The target is a LURP-one-related family protein from Paenibacillus: MESTTLYFKDNFFSAGETPITDENGRTLGFLNLHGMFDSGITVTDASGTPAAGGKFRFFSNAWIVSDRYGNEIGVLKPKFAFFKQRFVYESSRHRELSIESPAFSREYVVRDYRDETVAHFRRINGMFASGAYELNNRSELSAEELITVVMGVHGIMKRQQAAAAT

The starting design is an 85-residue minibinder: GAEETERLAAEARELLLELARRRAAEKGYRNPPSVKVTVEYDEDGNPTRVVFVVEIPDNDDGPIPFQAESYEQLERIYEELKRLR

Predicted starting complex, target first:
């Protein structure tokens, strides 16, 4: 996936396949949502060939990112922060990334270990109430890996909302 | 209806607790795990969501929620838990 800007819907509670597109609507790959229990996903290229996967580690809020062969390559975890959402992505193949969303924002900024912005993503407002994302990737991560990280952020937030409701 | 949802939720809770206790035993944890289940209802008394919150006190992960927003989702959770048993 070569595009800098990518669009994909989140269907966290609906199993199925949705396209990942560029700003012109061209399909660059697919997001496959698996399993209701652990909310696992697979990201594929346009031919349907797996490129990355994500799921929660069992009895954990850690989101595991895997390569095309199913090997773990990174872990996304929430971090405590006052008045914002904060996440850290640790990888065996890349320096760590931090992901933050300021209070009252639908926008997320991804920074590398040098605190430089390398990607950002946001919920597309109003028209996509079920959760559509716009992702701009200028990081060293492949688009497929970063999309998997974004879906992990979404999944962790949904878990936090569910826990708060009890 | 509500009775079927509550019964299946109770069964799923017991499976979750069994699995959580197994994990705690494997890790040598001393404090017992717990699972809280909450069923949410609409104005007509129909279940709309079931939330399970697993706590394994010696685990550094905090509460671990699982949820179903339909009876079909609850069944899928239950079947997956049976597979993991």
């Amino acid at each position: 996936m070569e595009s800098t800007t990518l669009y994909f819907k989140d269907n966290f509670f609906s199993a199925g396949e949705t396209p990942i597109t560029d700003e012109n609507g061209r399909t660059l790959g697919f997001l496959n949502l698996h399993g209701m229990f652990d909310s696992g996903i697979t990201v594929t290229d346009a031919s349907g060939t797996p490129a990355a996967g994500g799921k929660f580690r069992f009895f954990s809020n850690a989101w595991i990112v895997s390569d095309r062969y199913g090997n773990e390559i990174g872990v996304l975890k929430p971090k405590f922060a006052f008045f914002k959402q904060r996440f850290v992505y640790e990888s065996s193949r890349h320096r760590e990334l931090s992901i933050e969303s300021p209070a009252f924002s639908r926008e997320y900024v991804v920074r590398d270990y040098r605190d430089e912005t390398v990607a950002h993503f946001r919920r597309i407002n109003g028209m996509f109430a079920s959760g559509a994302y716009e992702l701009n990737n200028r990081s060293e991560l492949s688009a497929e890996e970063l999309i998997t990280v974004v879906m992990g952020v979404h999944g962790i937030m949904k878990r936090q909302q569910a826990a708060a409701a009890t | 209806g509500a009775e079927e949802t509550e019964r299946l939720a109770a069964e799923a809770r017991e499976l979750l607790l069994e699995l959580a206790r197994r994990r705690a035993a494997e890790k040598g944890y001393r404090n017992p795990p717990s699972v809280k289940v909450t069923v949410e209802y609409d104005e007509d008394g129909n279940p709309t969501r079931v939330v399970f919150v697993v706590e394994i006190p010696d685990n550094d992960d905090g509460p671990i929620p699982f949820q179903a927003e339909s009876y079909e989702q609850l069944e899928r959770i239950y079947e997956e838990l049976k597979r993991l048993r």

The site combines target loops bearing Phe13, Met36, Phe37 and the stretch from Phe58 to Asn61 with a helix bearing Arg159, Ala162 and Ala163. The binder meets it with two helices, two strands and their adjoining loops. All structures and outcomes here are computed, so every change in binding is a prediction rather than a measurement.

## Step 1: Leu19

Q: What happens on mutating Leu19 to Lys in the binder's first helix?

A: The variant is predicted to bind worse, and Leu19 stays. The leucine rests against target Phe59, whereas the lysine variant cannot be placed reliably on the target. A charged side chain is probably a poor neighbour for that nonpolar ring.

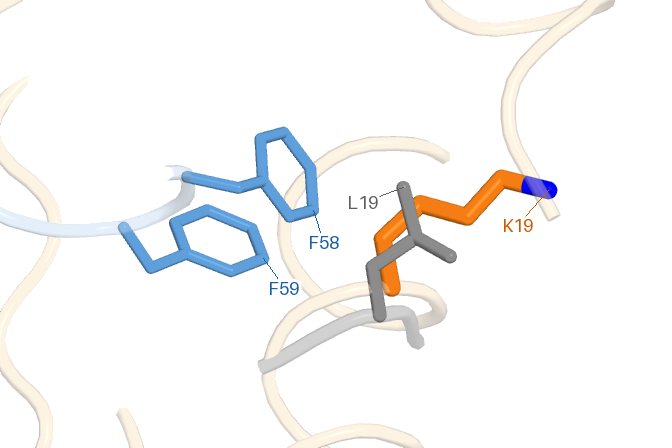
Binder Leu19 (gray) to Lys (orange), with target Phe58 and Phe59 in blue. Dashes in these pictures mark polar contacts in a single prediction; the text counts only contacts that most of the models share.

## Step 2: Arg76

Q: How does Arg76 to Lys, in the binder's second helix, fare?

A: Predicted binding is about the same, and Arg76 is retained. The arginine only grazes target Met36, and lysine makes no lasting contact. The swap preserves the charge and apparently gives up little.

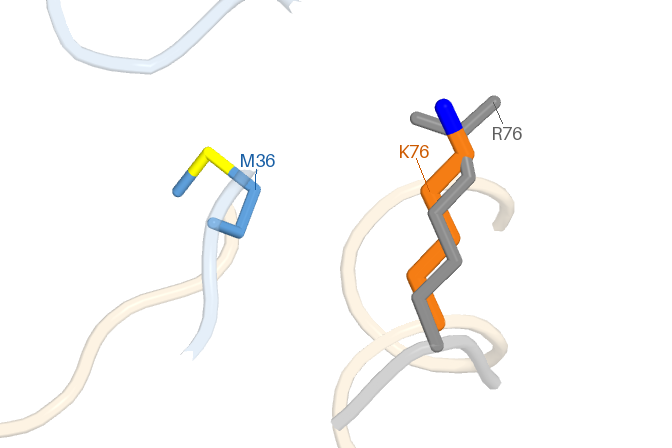
Binder Arg76 to Lys, beside target Met36.

## Step 3: Leu19, Val54, Asp61 and Leu81

Q: What if the binder takes Leu19 to Arg, Val54 to Gly, Asp61 to Ser and Leu81 to Phe together?

A: This combination is predicted to bind far worse and is dropped. Originally, Leu19 and second-strand Val54 touch target Phe59, loop residue Asp61 hydrogen-bonds to target Ser60 and Asn61, and second-helix Leu81 meets target Phe37. The variant has no trustworthy bound model. Both nonpolar packing and polar contacts may suffer, but no single mutation can be blamed.

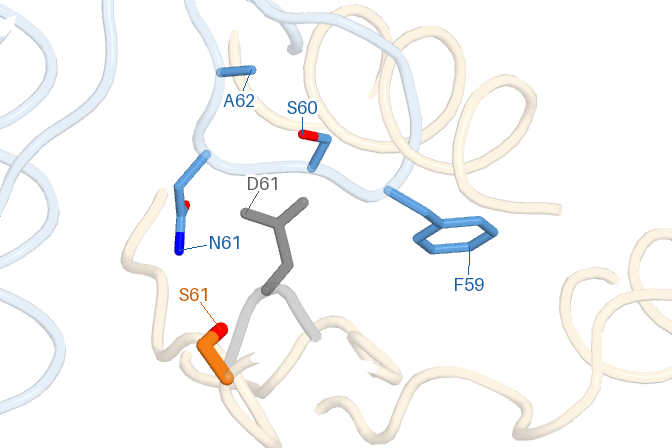
Binder Asp61 to Ser, overlaid on the earlier pose near target Phe59, Ser60 and Asn61.

## Step 4: Ile64

Q: What does Ile64 to Arg do in the binder's third strand?

A: Predicted binding is far worse, so Ile64 remains. Isoleucine lies against target Phe59 and Ser60; with arginine, the binder's placement is uncertain. A long, charged side chain likely fits badly where a compact hydrocarbon meets the ring.

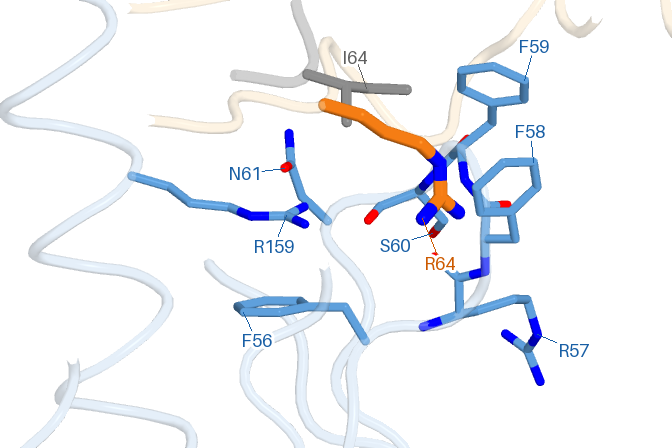
Binder Ile64 to Arg, overlaid on the earlier pose with target Phe59, Ser60 and their neighbours.

## Step 5: Asp61

Q: What follows from Asp61 to Leu, in the binder loop before the third strand?

A: The design is predicted to bind far worse, and Asp61 stays. Aspartate hydrogen-bonds to target Ser60 and the backbone of target Asn61, while its own backbone also bonds to Asn61. No dependable pose emerges with leucine. Its similarly branched side chain cannot form hydrogen bonds, which may explain the loss.

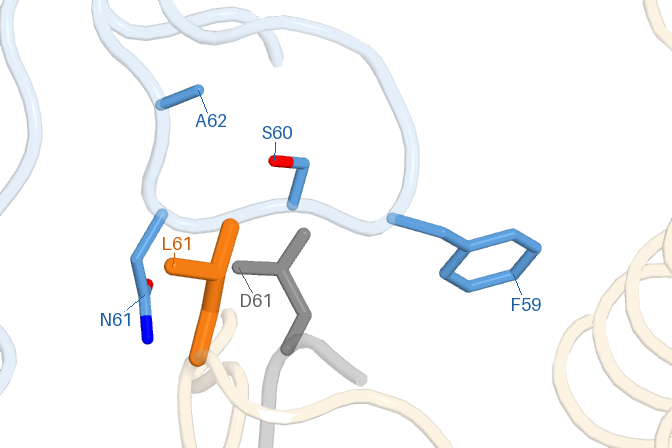
Binder Asp61 to Leu, with target Phe59, Ser60, Asn61 and Ala62.

## Step 6: Pro65

Q: How does the binder respond to Pro65 to Gln in its third strand?

A: It is predicted to bind far worse, and the mutation is discarded. Proline nestles against target Arg159 and Ala163, with a backbone hydrogen bond to Arg159. The glutamine variant finds no convincing position, perhaps because a longer side chain lacks room against the target helix.

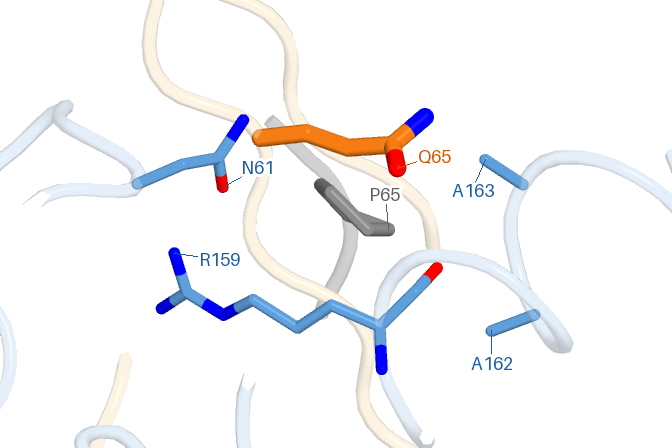
Binder Pro65 to Gln, overlaid on the earlier pose beside target Arg159, Ala162 and Ala163.

## Step 7: Arg49

Q: What is the effect of Arg49 to Gly in the binder's second strand?

A: Predicted binding hardly changes, and Arg49 is kept. Arginine just brushes target Ala162 and Ala165, and glycine holds no steady contact. Binder Pro65 also loses touch with target Ala163, and binder Gln73 with target Met36, apparently at little cost.

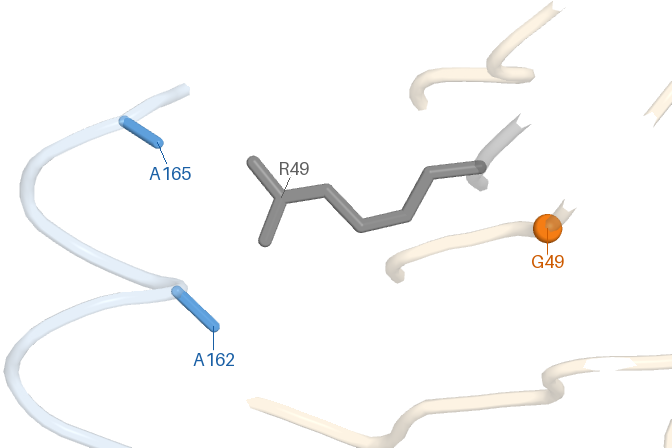
Binder Arg49 to Gly, near target Ala162 and Ala165.

## Step 8: Asp61, Ile64, Phe66 and Glu69

Q: What comes of combining binder mutations Asp61 to Ser, Ile64 to Thr, Phe66 to Val and Glu69 to Arg?

A: Far worse binding is predicted, leaving the start as the best design so far. Besides the Asp61 and Ile64 contacts, the set puts at risk third-strand Phe66 against target Phe37 and Phe59, and loop residue Glu69 against target Phe13. The new complex is too uncertain to interpret. Reduced nonpolar coverage is a plausible cause, but the mutations' effects cannot be separated.

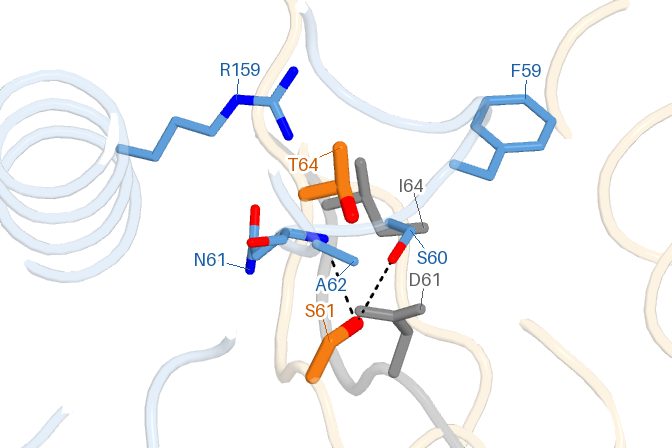
Binder Asp61 to Ser and Ile64 to Thr, with target Phe59, Ser60, Asn61 and Arg159.

## Step 9: Phe66

Q: What does Phe66 to Tyr do in the binder's third strand?

A: The variant is predicted to bind better and becomes the best design so far. Tyrosine keeps phenylalanine's packing against target Phe37 and Phe59 and adds a hydrogen bond to the Phe59 backbone. The gain probably comes from a hydroxyl that reaches a polar partner without sacrificing the ring's contacts.

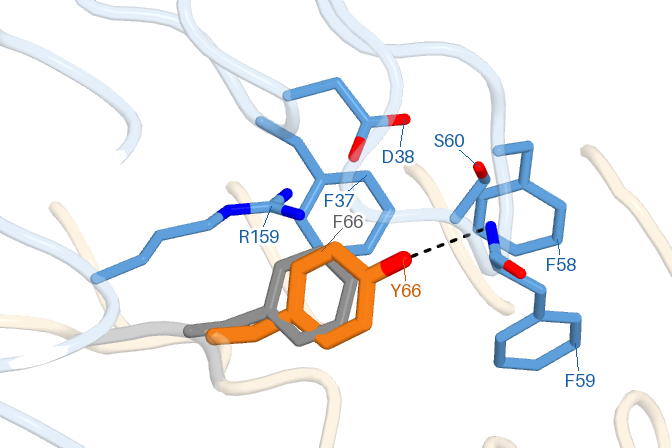
Binder Phe66 to Tyr, with target Phe37, Phe59 and nearby residues.

## Step 10: Asn59

Q: With Tyr66 in place, how does Asn59 to Arg in the binder's loop fare?

A: Predicted binding is worse, so Asn59 stays. The asparagine hydrogen-bonds to the backbone of target Phe59, while arginine merely skims target Phe59 and Ser60. Binder Asp61 also loses its packing against target Asn61, suggesting that the bulky, charged replacement disturbs the loop.

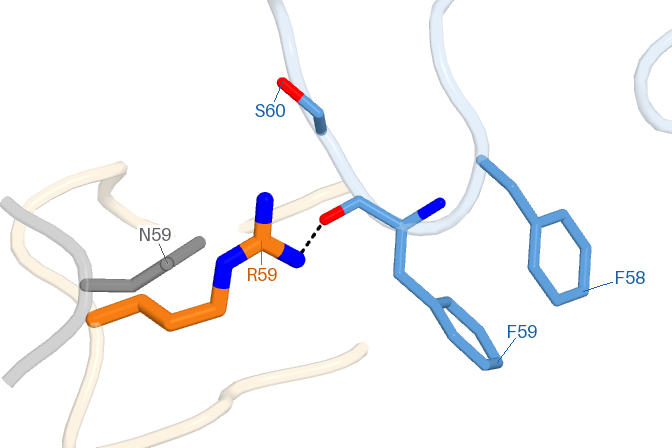
Binder Asn59 to Arg, beside target Phe58, Phe59 and Ser60.

## Step 11: Ile56

Q: What about Ile56 to Phe in the same binder loop?

A: This design is predicted to bind better, and Phe56 is carried forward. Both side chains contact target Phe59, but an aromatic ring may cover it more fully. Binder Asn59 loses its hydrogen bond to that residue's backbone, so the bond appears dispensable here.

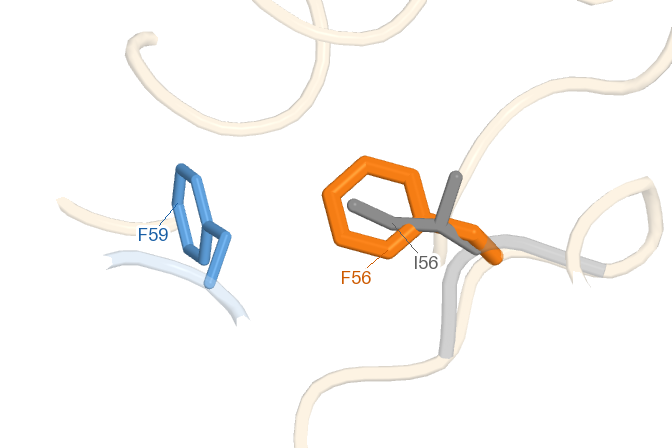
Binder Ile56 to Phe, next to target Phe59.

## Step 12: Ile77

Q: What happens with Ile77 to Tyr in the binder's second helix?

A: Better binding is predicted, and Tyr77 joins the best design so far. Isoleucine touches target Phe37; tyrosine reaches target Met36 as well. Nearby, binder Arg76 gains a hydrogen bond to the backbone of target Gly35, while binder Glu80 meets Met36 and bonds to the Phe37 backbone. The larger ring may help seat the helix along this target loop.

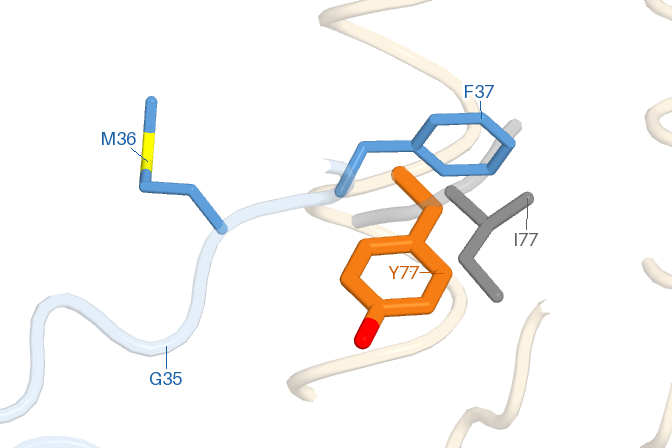
Binder Ile77 to Tyr, with target Gly35, Met36 and Phe37.

## Step 13: Arg23

Q: What is the effect of Arg23 to Tyr in the binder's first helix?

A: The variant is predicted to bind far worse, and Arg23 remains. Either residue lies against target Phe59, but only arginine hydrogen-bonds to the backbone of target Phe58. Although binder Tyr66 gains packing against Phe59, binder Pro65, Gln67 and Arg76 lose contacts with target Ala163, Ala162 and Gly35, respectively. Replacing a flexible hydrogen-bond donor with a rigid ring may shift the wider interface.

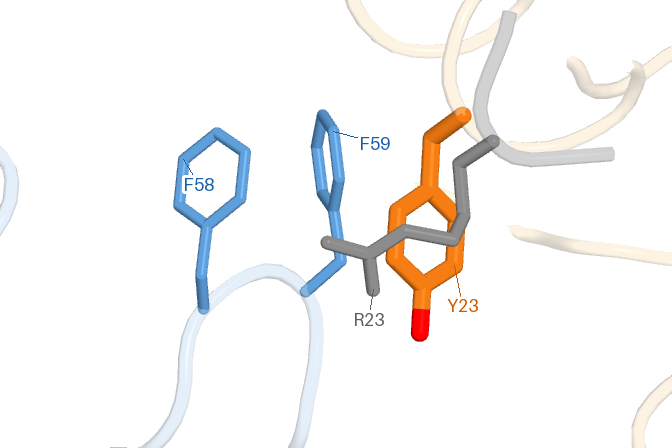
Binder Arg23 to Tyr, beside target Phe58 and Phe59.

## Step 14: Asn59, Pro65, Gln67 and Leu84

Q: What if the binder takes Asn59 to Ser, Pro65 to Ala, Gln67 to Ile and Leu84 to Arg together?

A: The combination is predicted to bind better, and all four mutations are kept. In the third strand, Ile67 retains glutamine's contact with target Ala162 and adds target Phe13. Ala65 preserves proline's packing and backbone bond with target Arg159 but leaves target Ala163. Loop position 59 has no stable contact before or after, and second-helix Arg84 rests on target Phe58 as leucine does.

Elsewhere, binder Val53 reaches target Ala163, binder Glu69 and Gln73 gain hydrogen bonds to target Ser14 and the Gly35 backbone, respectively, and binder Val51 leaves target Thr166. The added nonpolar contact of Ile67 may help, but no mutation is tested alone.

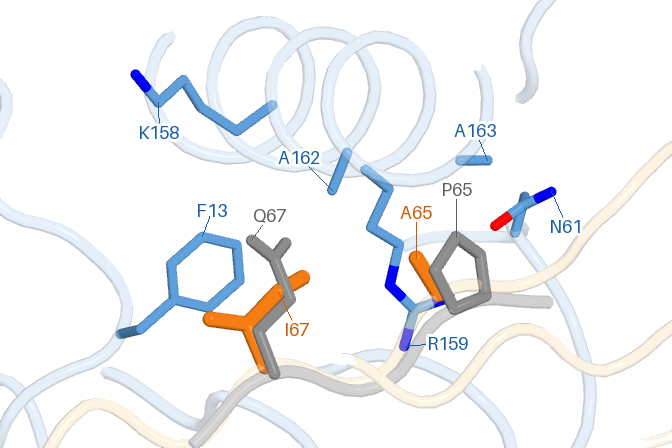
Binder Pro65 to Ala and Gln67 to Ile, with target Phe13, Arg159, Ala162 and Ala163.

## Step 15: Tyr66

Q: How does Tyr66 to Met fare in the binder's third strand?

A: Worse binding is predicted, so Tyr66 stays. Methionine touches target Phe59 but lacks tyrosine's bond to its backbone and contact with target Phe37. Binder Tyr77 also loses Phe37, and binder Arg23 and Glu69 lose hydrogen bonds to target Phe58 and Ser14. New contacts, including a salt bridge from binder Glu69 to target Lys158, apparently do not make up for the ring and hydroxyl.

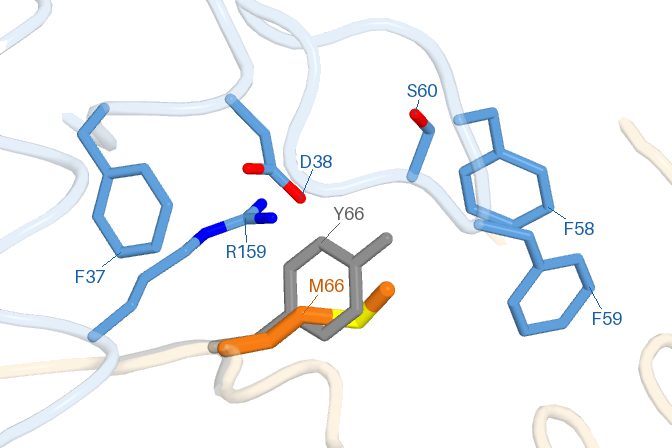
Binder Tyr66 to Met, with target Phe37, Phe58, Phe59 and their neighbours.

## Step 16: Ile64

Q: What does Ile64 to Val do in that same binder strand?

A: Predicted binding is essentially unchanged, and Ile64 is retained. Both residues sit against target Phe59 and Ser60. Set beside the arginine result, this suggests that a compact, nonpolar side chain matters more than its exact size.

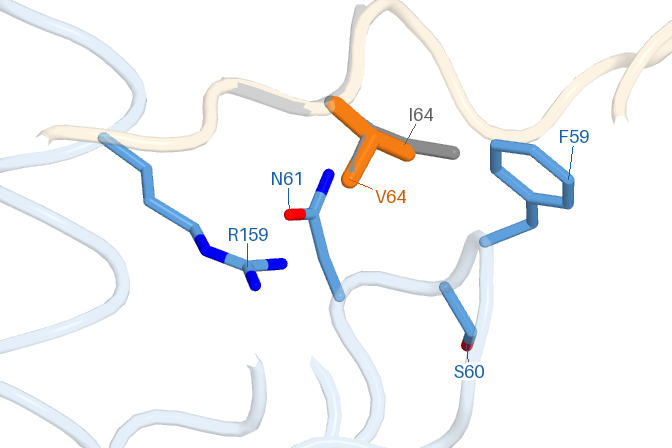
Binder Ile64 to Val, near target Phe59, Ser60, Asn61 and Arg159.

## What the predictions favor

The best design overall comes from step 14 and is predicted to bind far better than the start. It carries Ile56 to Phe, Asn59 to Ser, Pro65 to Ala, Phe66 to Tyr, Gln67 to Ile, Ile77 to Tyr and Leu84 to Arg, and its interface is modelled with confidence.

Its sequence is: GAEETERLAAEARELLLELARRRAAEKGYRNPPSVKVTVEYDEDGNPTRVVFVVEFPDSDDGPIAYIAESYEQLERYYEELKRRR

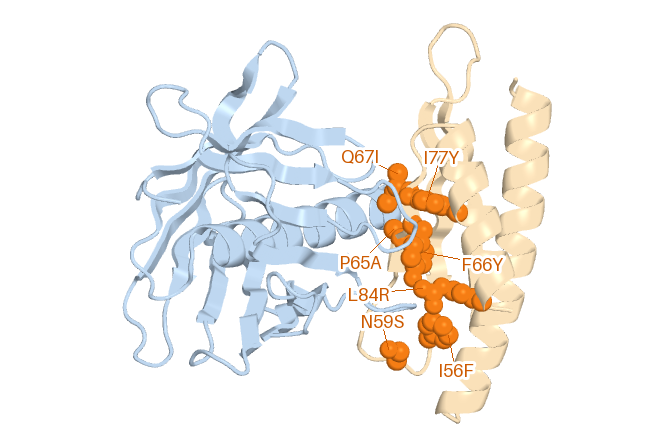
The final complex, with the target pale blue, the binder pale orange and side chains that differ from the start as orange spheres.

The predictions favor surrounding the target's loop phenylalanines with nonpolar side chains. Binder Leu16, Leu19, Ala20, Val54, Phe56 and Ile or Val at 64 gather around target Phe59, while binder Tyr66, Tyr77 and Leu81 cover target Phe37. Hydrogen bonds to the target backbone, notably from binder Arg23 and Tyr66, complement this packing.

Along the target helix, the favored designs have a small Pro or Ala at binder position 65, and the best has a nonpolar Ile at 67, though Ala and Ile are tested only within a group. Asp is preferred over Leu at binder position 61, even though only its backbone bond persists in the final model.

The predictions argue against Lys at binder position 19, Arg at 59 or 64, Gln at 65 and Met at 66. They also favor aromatic rings selectively: Phe at 56 and Tyr at 66 and 77 suit this target, whereas Tyr in place of the hydrogen-bonding Arg23 does not.